Target, a cadherin domain of human protocadherin Fat 4, its residues written without a prefix: PPGDIFKSIVENIPIGTSVISVTAHDPDADINGQLSYTIIQQMPRGNHFTIDEVKGTIYTNAEIDREFANLFELTVKANDQAVPIETRRYALKNVTILVTDLNDNVPMF
Starting antibody, heavy chain (H:) then light chain (L:), each numbered sequentially: VH: QVQLVQSGAEVKKPGASVKVSCKASGYAGSIDFLSWVRQAPGQGLEWMGWIISVVGRTSYNQKLQGRVTMTTDTSTSTAYMELRSLRSDDTAVYYCARIMETVYLTRSYWGQGTLVTVSS VL: DIVMTQSPDSLAVSLGERATINCKSSQSSSDGFFDTDDITWYQQKPGQPPKLLIYWHSDPDSGVPDRFSGSGSGTDFTLTISSLQAEDVAVYYCQSEPNWVFTFGQGTKLEIK

The predicted pose of the binder on its target:
């Protein structure tokens, strides 16, 4: 189903480039209302993207080559840090990243 | 330079269909992702849908009640939007646009617009 | 569904004065956690298609004059024109990001007072 985040990047984008931030808020926030972010799945399988566990910013982590994949699907988990662990609540967000090619007629500056 | 060039204005009767074309030229030449947006006279912008042709995905505005179909022909770098069962309130300027932000190449490209007039 | 609500619907500002346009997004009720932090601002002059102004709620597009700035967070966003010029007469739209639900605000018409 739709409802997920879409973003586009160019192939051969430098490693470590910020792609998008997925932010969330705990509606029942207390003193420890800070959320933790993780990528629990990347398709195709690999480590092409990482996420800042605190800020929810997704970065490139490996070379992006459109011949390898023209689209990546990430599942991001945001959870509270409640104790004990079994009381933690979480949400999932799907992020779709389209890899667009550069036409040879496009100048790069 | 990138251009999205749309087909010319059309006059239609209620109940007919219209198919608007959008041809990409210049760099990127790609129609991998395109949106369609319409604007009735004196009104705001209304999103109609988008198509990601490279993976065969579409999403349409529910308010159009399944009357819209978006397709692409990659061999001609042309996108199409067909709106069926036209009503007078479908009179609008129809735009194709690449409005998704692309990291390192953040640009927005809009076609010139196609006026579709639906009158009895 | 995400609804984008702009205020005001129209605004008249004297040349050289500050213009402020607000945009508020609704939150998705289905997941309760994730925000819509990604909005884009467009400028549309009569007889022209819309033009990208601000993306990622605060980043100006190439060639956009310094007097335009975007700010905000969570569900509340603002477009500011610090010193209005005659060529800034237009309708301004906010649009939601991420792109899974593309929704435009109803528009704000900006005129010279």
């Amino acid at each position: 189903p739709p409802g997920d985040i879409f973003k586009s990047i160019v192939e051969n984008i430098p490693i470590g480039t910020s792609v998008i931030s997925v932010t969330a808020h705990d509606p029942d926030a207390d003193i420890n209302g800070q959320l933790s972010y993780t990528i629990i799945q990347q398709m195709p399988r690999g480590n092409h993207f990482t996420i800042d566990e605190v800020k929810g910013t997704i970065y490139t982590n490996a070379e992006i080559d459109r011949e390898f994949a023209n689209l990546f699907e990430l599942t991001v988990k945001a959870n509270d840090q409640a104790v004990p662990i079994e009381t933690r609540r979480y949400a999932l967000k799907n992020v779709t990243i389209l890899v667009t090619d550069l036409n040879d007629n496009v100048p790069m500056f | 330079q990138v251009q999205l060039v749309q087909s010319g204005a059309e006059v239609k009767k209620p109940g007919a269909s219209v198919k608007v074309s959008c041809k990409a030229s210049g760099y990127a030449g790609s129609i991998d992702f395109l949106s369609w947006v319409r604007q009735a006279p004196g009104q705001g912008l209304e999103w109609m849908g988008w198509i990601i042709s490279v993976v065969g995905r579409t999403s349409y505005n529910q308010k159009l009640q399944g009357r819209v179909t978006m397709t692409t022909d990659t061999s001609t770098s042309t996108a199409y939007m067909e709106l069926r069962s036209l009503r007078s309130d479908d009179t609008a300027v129809y735009y194709c646009a690449r409005i998704m932000e692309t990291v390192y190449l953040t640009r927005s490209y809009w076609g010139q617009g196609t006026l579709v007039t639906v009158s009895s | 569904d995400i609804v984008m609500t702009q205020s005001p619907d129209s605004l008249a500002v004297s040349l050289g004065e500050r213009a402020t346009i607000n945009c508020k997004s609704s939150q998705s009720s289905s997941d309760g956690f994730f925000d819509t932090d990604d909005i884009t601002w467009y400028q549309q002059k009569p007889g022209q298609p819309p033009k990208l102004l601000i993306y990622w709620h605060s980043d100006p597009d190439s060639g956009v004059p310094d007097r335009f700035s975007g700010s905000g967070s969570g569900t509340d966003f603002t477009l500011t024109i610090s010193s209005l010029q005659a060529e800034d007469v237009a309708v301004y739209y906010c649009q939601s990001e991420p792109n899974w639900v593309f929704t435009f605000g109803q528009g704000t018409k900006l005129e010279i007072k």
Every structure and every binding outcome described here is computed by a model; none has been measured.

Briefly: H:Y27P + H:D32F + H:E101G + L:D38S and predicted binding? The heavy-chain positions lie in CDR-H1 (27 and 32) and CDR-H3 (101), and L:38 is in CDR-L1. The model cannot place the current lead reliably on the target, so none of the old residues has a contact to name.

Result: Impairs it, by prediction, and the current lead stays. The variant is not placed reliably either, so the contacts offer no reason.

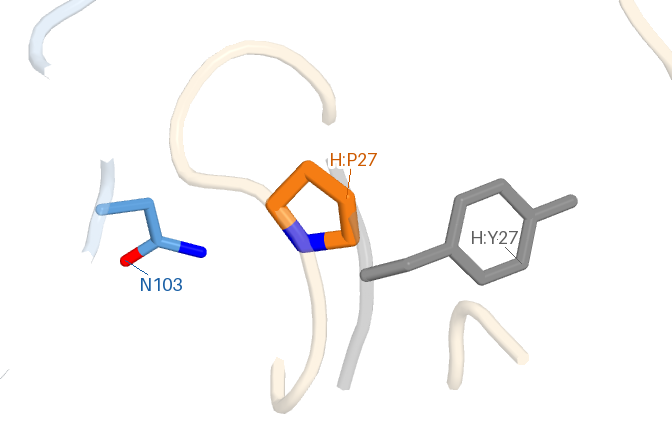
In this close-up of H:Y27P, the old side chain is gray, the new one orange and target residue N103 blue, with the old binder laid onto the new pose. Each close-up shows one of several predicted models, with close polar atoms joined by dashes; the discussion ignores those that don't recur across predictions.

Evaluate H:G26A + H:R57E + H:R98K + L:D35P: better binder, worse binder, or equivalent? These sit in CDR-H1, CDR-H2, CDR-H3 and CDR-L1. Again the lead has no dependable contacts at any of them.

Result: Worse binder, as modelled, and the lead is unchanged. With no trustworthy pose, the loss cannot be traced to any one of the four substitutions.

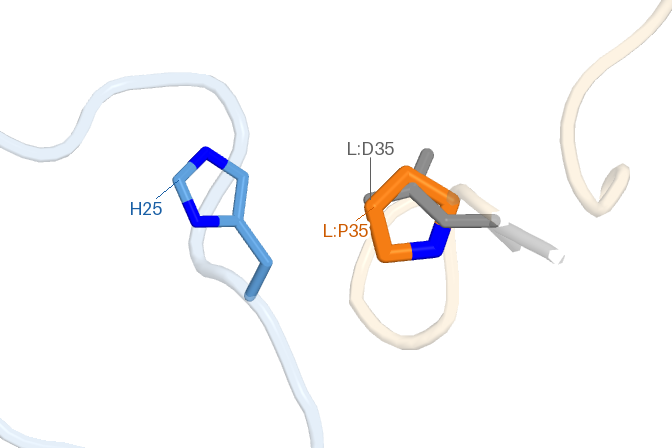
A close-up of L:D35P with target residue H25, the old binder laid onto the new pose.

Should I expect H:D32S to boost predicted binding? This is a single substitution in CDR-H1, trading a negatively charged side chain for a small, neutral, polar one. What the aspartate touches is still unknown.

Result: No, the prediction is a decline, and the lead stays. Since nothing else changes, the decline belongs to this substitution, but no reliable contact explains it.

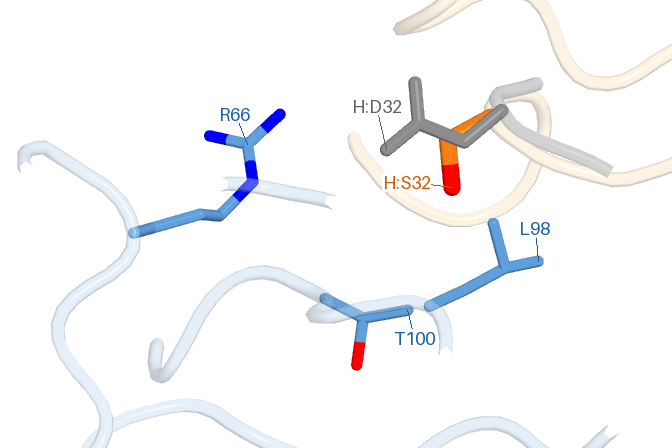
A close-up of H:D32S with target residues R66, L98 and T100.

Briefly: H:E101D + L:F33E + L:D35V and predicted binding? One substitution shortens an acid in CDR-H3. The other two, in CDR-L1, add a charge at L:33 and remove one at L:35. The old residues have no dependable contacts.

Result: Impairs it, by prediction, so the lead is kept. The pose remains uncertain, and the three effects cannot be separated.

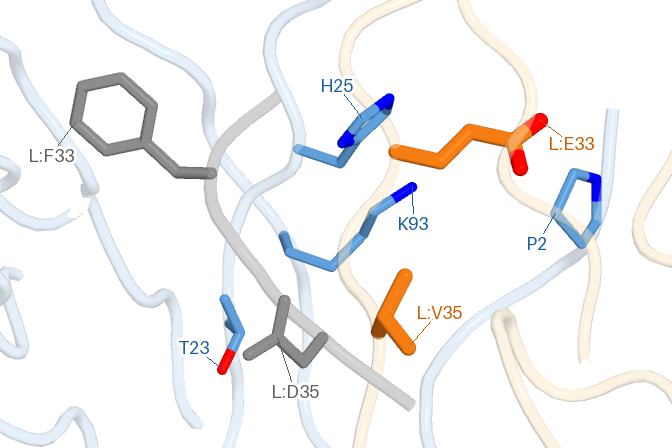
A close-up of L:F33E and L:D35V with target residues P2, T23, H25 and K93, the old binder laid onto the new pose.

Evaluate H:E101D + L:G32F + L:T36N + L:N99D: better binder, worse binder, or equivalent? H:101 is in CDR-H3, L:32 and L:36 are in CDR-L1, and L:99 is in CDR-L3. The lead still offers no contacts to compare.

Result: Better binder, as modelled, and this variant becomes the current lead. Contacts can now be read. L:F32 packs against H25, D26, L35, A78, N79, Y90 and A91, H:D101 packs against K7 and hydrogen-bonds S8 through its backbone, and the L:D99 side chain hydrogen-bonds the backbone of G3. L:N36 has no steady contact. A likely contributor is the large aromatic surface that phenylalanine brings where glycine has no side chain, though the four changes arrive together.

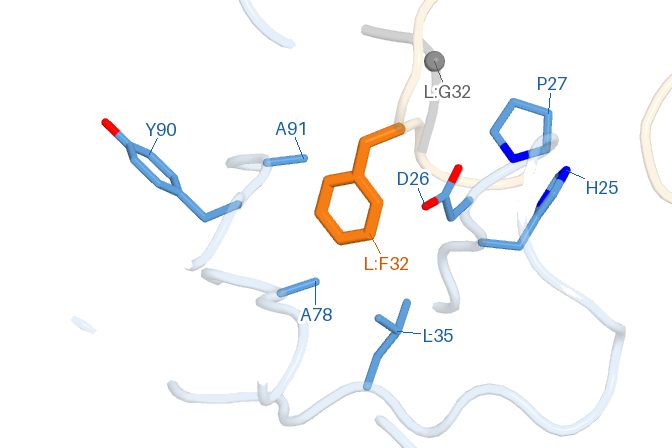
A close-up of L:G32F with target residues H25, D26, P27, L35, A78, Y90 and A91.

Should I expect L:D35V + L:E97Q + L:W100D to boost predicted binding? In CDR-L1, L:D35 hydrogen-bonds T23 through its backbone and both T23 and H25 through its side chain. In CDR-L3, L:E97 makes only loose contact with D4 and F6, while L:W100 packs on D4, F6 and T96 and hydrogen-bonds D4.

Result: Yes, a boost is predicted, and the variant becomes the lead. L:V35 keeps the backbone bond and packs on T23. L:Q97 has no steady contact. L:D100 packs on G3, D4 and F6 and pairs with D4 backbone to backbone. Elsewhere H:W50 gains F6 and H:Y104 loses I13. The contacts do not settle the cause: one acid leaves the neighborhood of D4 while another arrives.

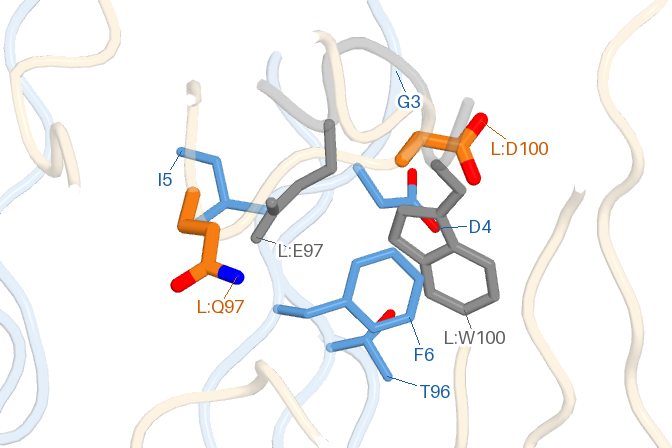
A close-up of L:W100D and L:E97Q with target residues G3, D4, I5, F6 and T96.

Briefly: L:F33E and predicted binding? This CDR-L1 phenylalanine packs on H25 and also bonds it backbone to backbone.

Result: Improves it, by prediction, and the variant becomes the lead. L:E33 keeps the backbone bond but gives up the packing. Nearby, L:S29 gains a backbone hydrogen bond to H25 and L:D99 a salt bridge with K93, while L:D31 loses its salt bridge with R89. The gain belongs to this one substitution, perhaps because the new salt bridge pairs opposite charges.

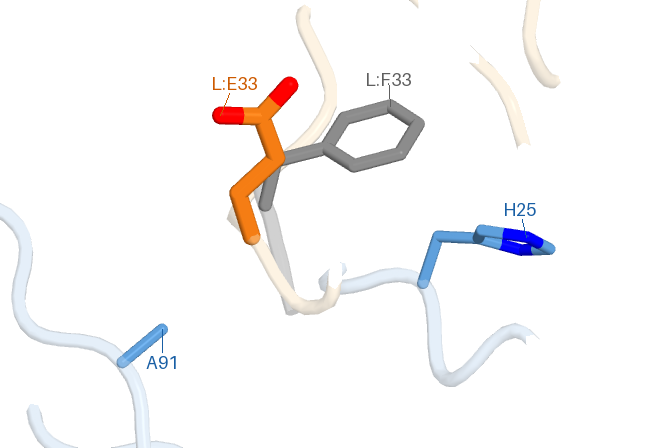
A close-up of L:F33E with target residues H25 and A91.

Evaluate H:Y27R + H:L105F + L:F32Y + L:D100N: better binder, worse binder, or equivalent? H:Y27 packs on D101, and H:L105, in CDR-H3, packs on V106. L:F32 packs on H25, D26, L35, N79, R89 and Y90. L:D100 packs on F6 but lies close to D4, a like charge.

Result: Worse binder, and by a large predicted margin, so the lead stays. H:R27 reaches N103, H:F105 packs on N105, L:Y32 hydrogen-bonds D80 but no longer packs on L35, and L:N100 touches G3, D4 and F6. Meanwhile H:M100 loses its packing on F6, K7 and S8, and that lost contact probably matters, whichever substitution causes it.

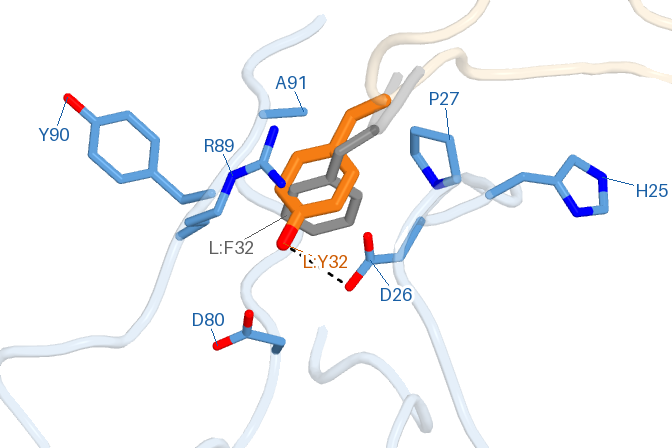
A close-up of L:F32Y with target residues H25, D26, P27, D80, R89, Y90 and A91.

Should I expect H:M100I + L:S29P + L:D31E + L:P98D to boost predicted binding? H:M100, in CDR-H3, packs on F6, K7, S8 and L98. In CDR-L1, L:S29 hydrogen-bonds H25 through its backbone and L:D31 lies loosely near H25 and P27. L:P98, in CDR-L3, has no steady contact.

Result: Yes, a boost is predicted, and the variant becomes the lead. All four positions keep essentially the same contacts. L:W56 gains I5, and H:T102 loses a hydrogen bond to S8. These small shifts do not explain the gain.

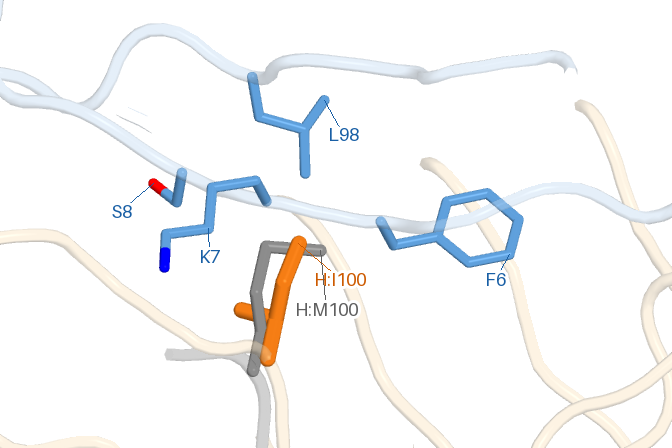
A close-up of H:M100I with target residues F6, K7, S8 and L98.

Briefly: H:Y27N + L:P29L and predicted binding? H:Y27 packs on N103 and D104. L:P29 offers H25 a backbone hydrogen bond.

Result: Improves it, by prediction, and the variant becomes the lead. H:N27 makes only glancing contact with L102, N103 and D104, while L:L29 keeps the backbone bond and adds packing on H25. H:L105 now packs on L102 and D104, though H:R98 loses a bond to T100. Leucine's larger nonpolar side chain may help at H25, but the pair is not separated.

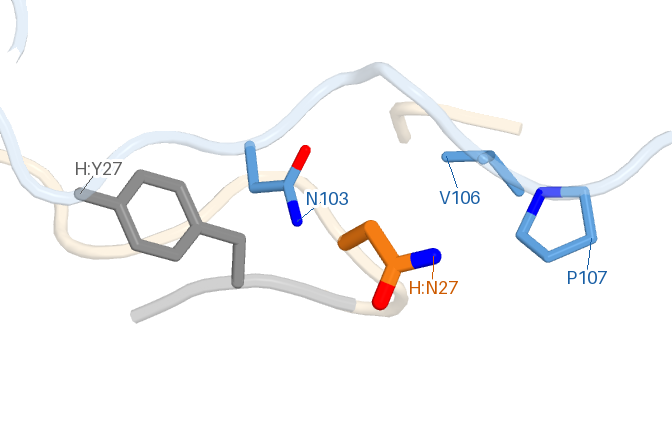
A close-up of H:Y27N with target residues N103, V106 and P107, the old binder laid onto the new pose.

Evaluate H:N27Y + H:I52L: better binder, worse binder, or equivalent? H:N27 only grazes L102, N103 and D104. H:I52, in CDR-H2, packs on F6.

Result: Equivalent, as modelled, so the lead is kept. H:Y27 packs on D101 and L102, and H:L52 moves its packing from F6 to L71 and L98. H:R98 also loses its bond to S8. Perhaps gains and losses cancel, since one nonpolar contact replaces another.

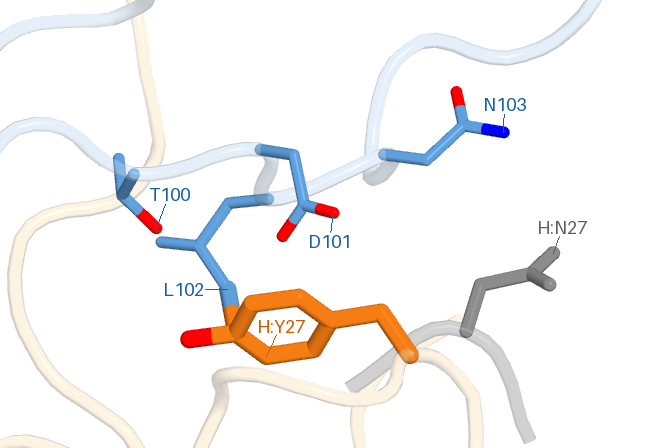
A close-up of H:N27Y with target residues T100, D101, L102 and N103, the old binder laid onto the new pose.

Should I expect H:S30L + L:L29Y + L:F32Y to boost predicted binding? H:S30, in CDR-H1, hydrogen-bonds D101 through both backbone and side chain. L:L29 packs on H25 and bonds it through its backbone. L:F32 packs across D26, L35, A78, N79, D80, R89, Y90 and A91.

Result: No, the prediction is a decline, and the lead stays. H:L30 packs on L102 instead of bonding D101, L:Y29 keeps its contacts, and L:Y32 hydrogen-bonds D26 and D80 but loses L35, A78 and A91. One plausible cost is that leucine's side chain cannot hydrogen-bond D101 as serine's does.

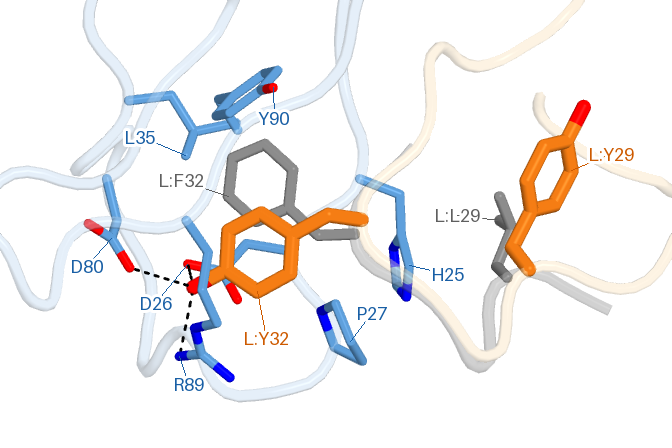
A close-up of L:F32Y and L:L29Y with target residues H25, D26, P27, L35, D80, R89 and Y90.

Briefly: H:N27D + H:V103P + H:L105G + L:D99G and predicted binding? H:N27 grazes L102, N103 and D104. In CDR-H3, H:V103 pairs with S8 backbone to backbone and packs on I9 and I13, while H:L105 packs on V10, L102 and D104. L:D99 pairs with the D4 backbone and forms a salt bridge with K93.

Result: Impairs it, by prediction, and the lead stays. H:D27 packs on N103. H:P103 packs on I13 and P14 without the S8 bond, H:G105 has no steady contact, and L:G99 only brushes G3, D4 and I5. Glycine has no side chain to replace the lost packing or the salt bridge, which probably contributes.

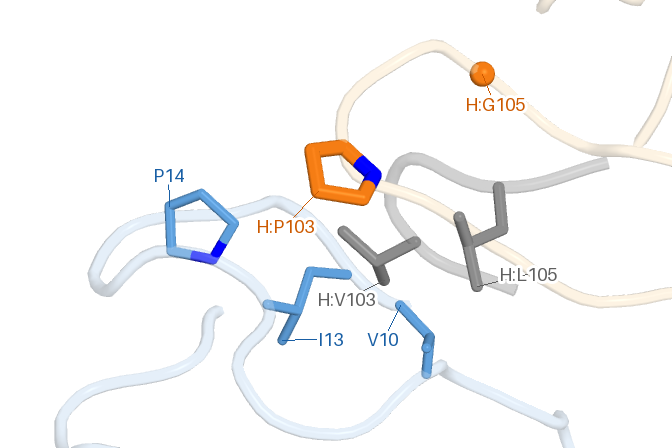
A close-up of H:V103P and H:L105G with target residues V10, I13 and P14, the old binder laid onto the new pose.

Evaluate H:N27Y + H:T102Y + L:F102W: better binder, worse binder, or equivalent? H:N27 grazes L102, N103 and D104, H:T102 packs on S8, and L:F102, in CDR-L3, packs on F6.

Result: Worse binder, as modelled, and the lead stands. H:Y27 gains contact with D101, L102 and N103, and H:Y102 still packs on S8, but L:W102 has no steady contact. H:I100 also loses F6. Tryptophan's greater bulk may not fit beside F6, though the substitutions are not separated.

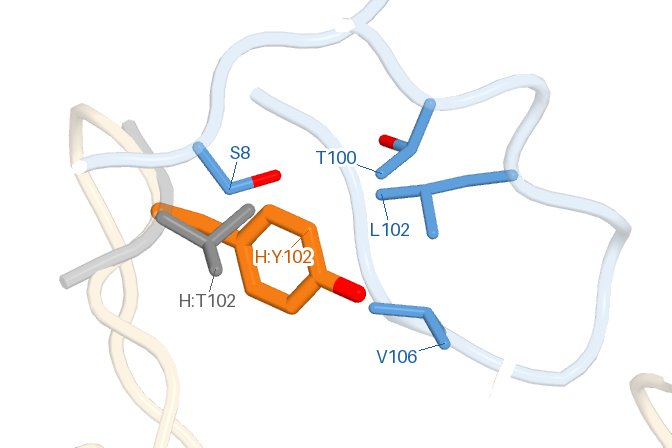
A close-up of H:T102Y with target residues S8, T100, L102 and V106.

The overall best is the variant that introduced H:Y27N + L:P29L, predicted to bind far better than the starting antibody: VH: QVQLVQSGAEVKKPGASVKVSCKASGNAGSIDFLSWVRQAPGQGLEWMGWIISVVGRTSYNQKLQGRVTMTTDTSTSTAYMELRSLRSDDTAVYYCARIIDTVYLTRSYWGQGTLVTVSS VL: DIVMTQSPDSLAVSLGERATINCKSSQSLSEFEFVNDDITWYQQKPGQPPKLLIYWHSDPDSGVPDRFSGSGSGTDFTLTISSLQAEDVAVYYCQSQDDDVFTFGQGTKLEIK

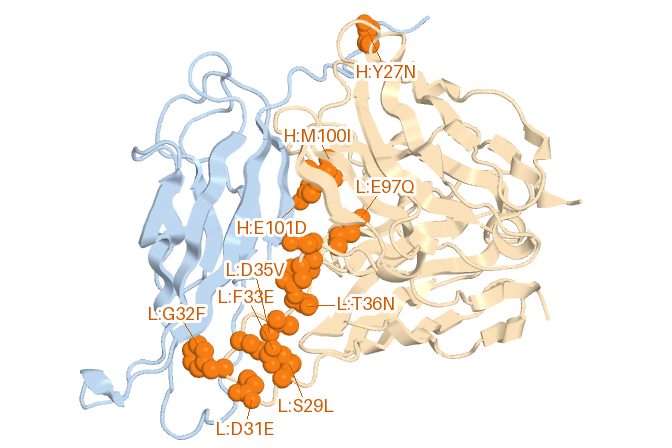
The whole final complex, with the target pale blue, the binder pale orange and the side chains that differ from the start shown as orange spheres.

What does this target want from a binder? The predictions favor nonpolar side chains around F6 and L98, supplied by H:F33, H:W50, H:I52 and H:I100, with L:F102 also on F6. H:V103 and H:L105 extend that surface to I9, I13, V10 and L102. On the light-chain side, L:F32 and L:F34 cover a broad patch that includes A78 and A91. Tyrosine at L:32 appears in two losing variants, never alone, so phenylalanine is the safer choice there.

Charge should match. Acids suit the lysines, with H:D101 on K7 and L:D98 and L:D99 on K93, while H:R57 bridges D4 and E73. L:D100 sits near D4 despite the like charge, yet its one replacement, asparagine, comes in a much worse set, so that position remains unsettled. Polar side chains at H:S30 and H:D32 bond D101 and T100, and serine at H:32 is predicted worse on its own, though that test predates a reliable pose. Glutamate at L:33 is favored over phenylalanine when tested alone on a placed lead. H:27 appears tolerant of asparagine or tyrosine. More tentatively, avoid glycine at H:105 and L:99, proline at H:103 and tryptophan at L:102, each seen only in a losing combination.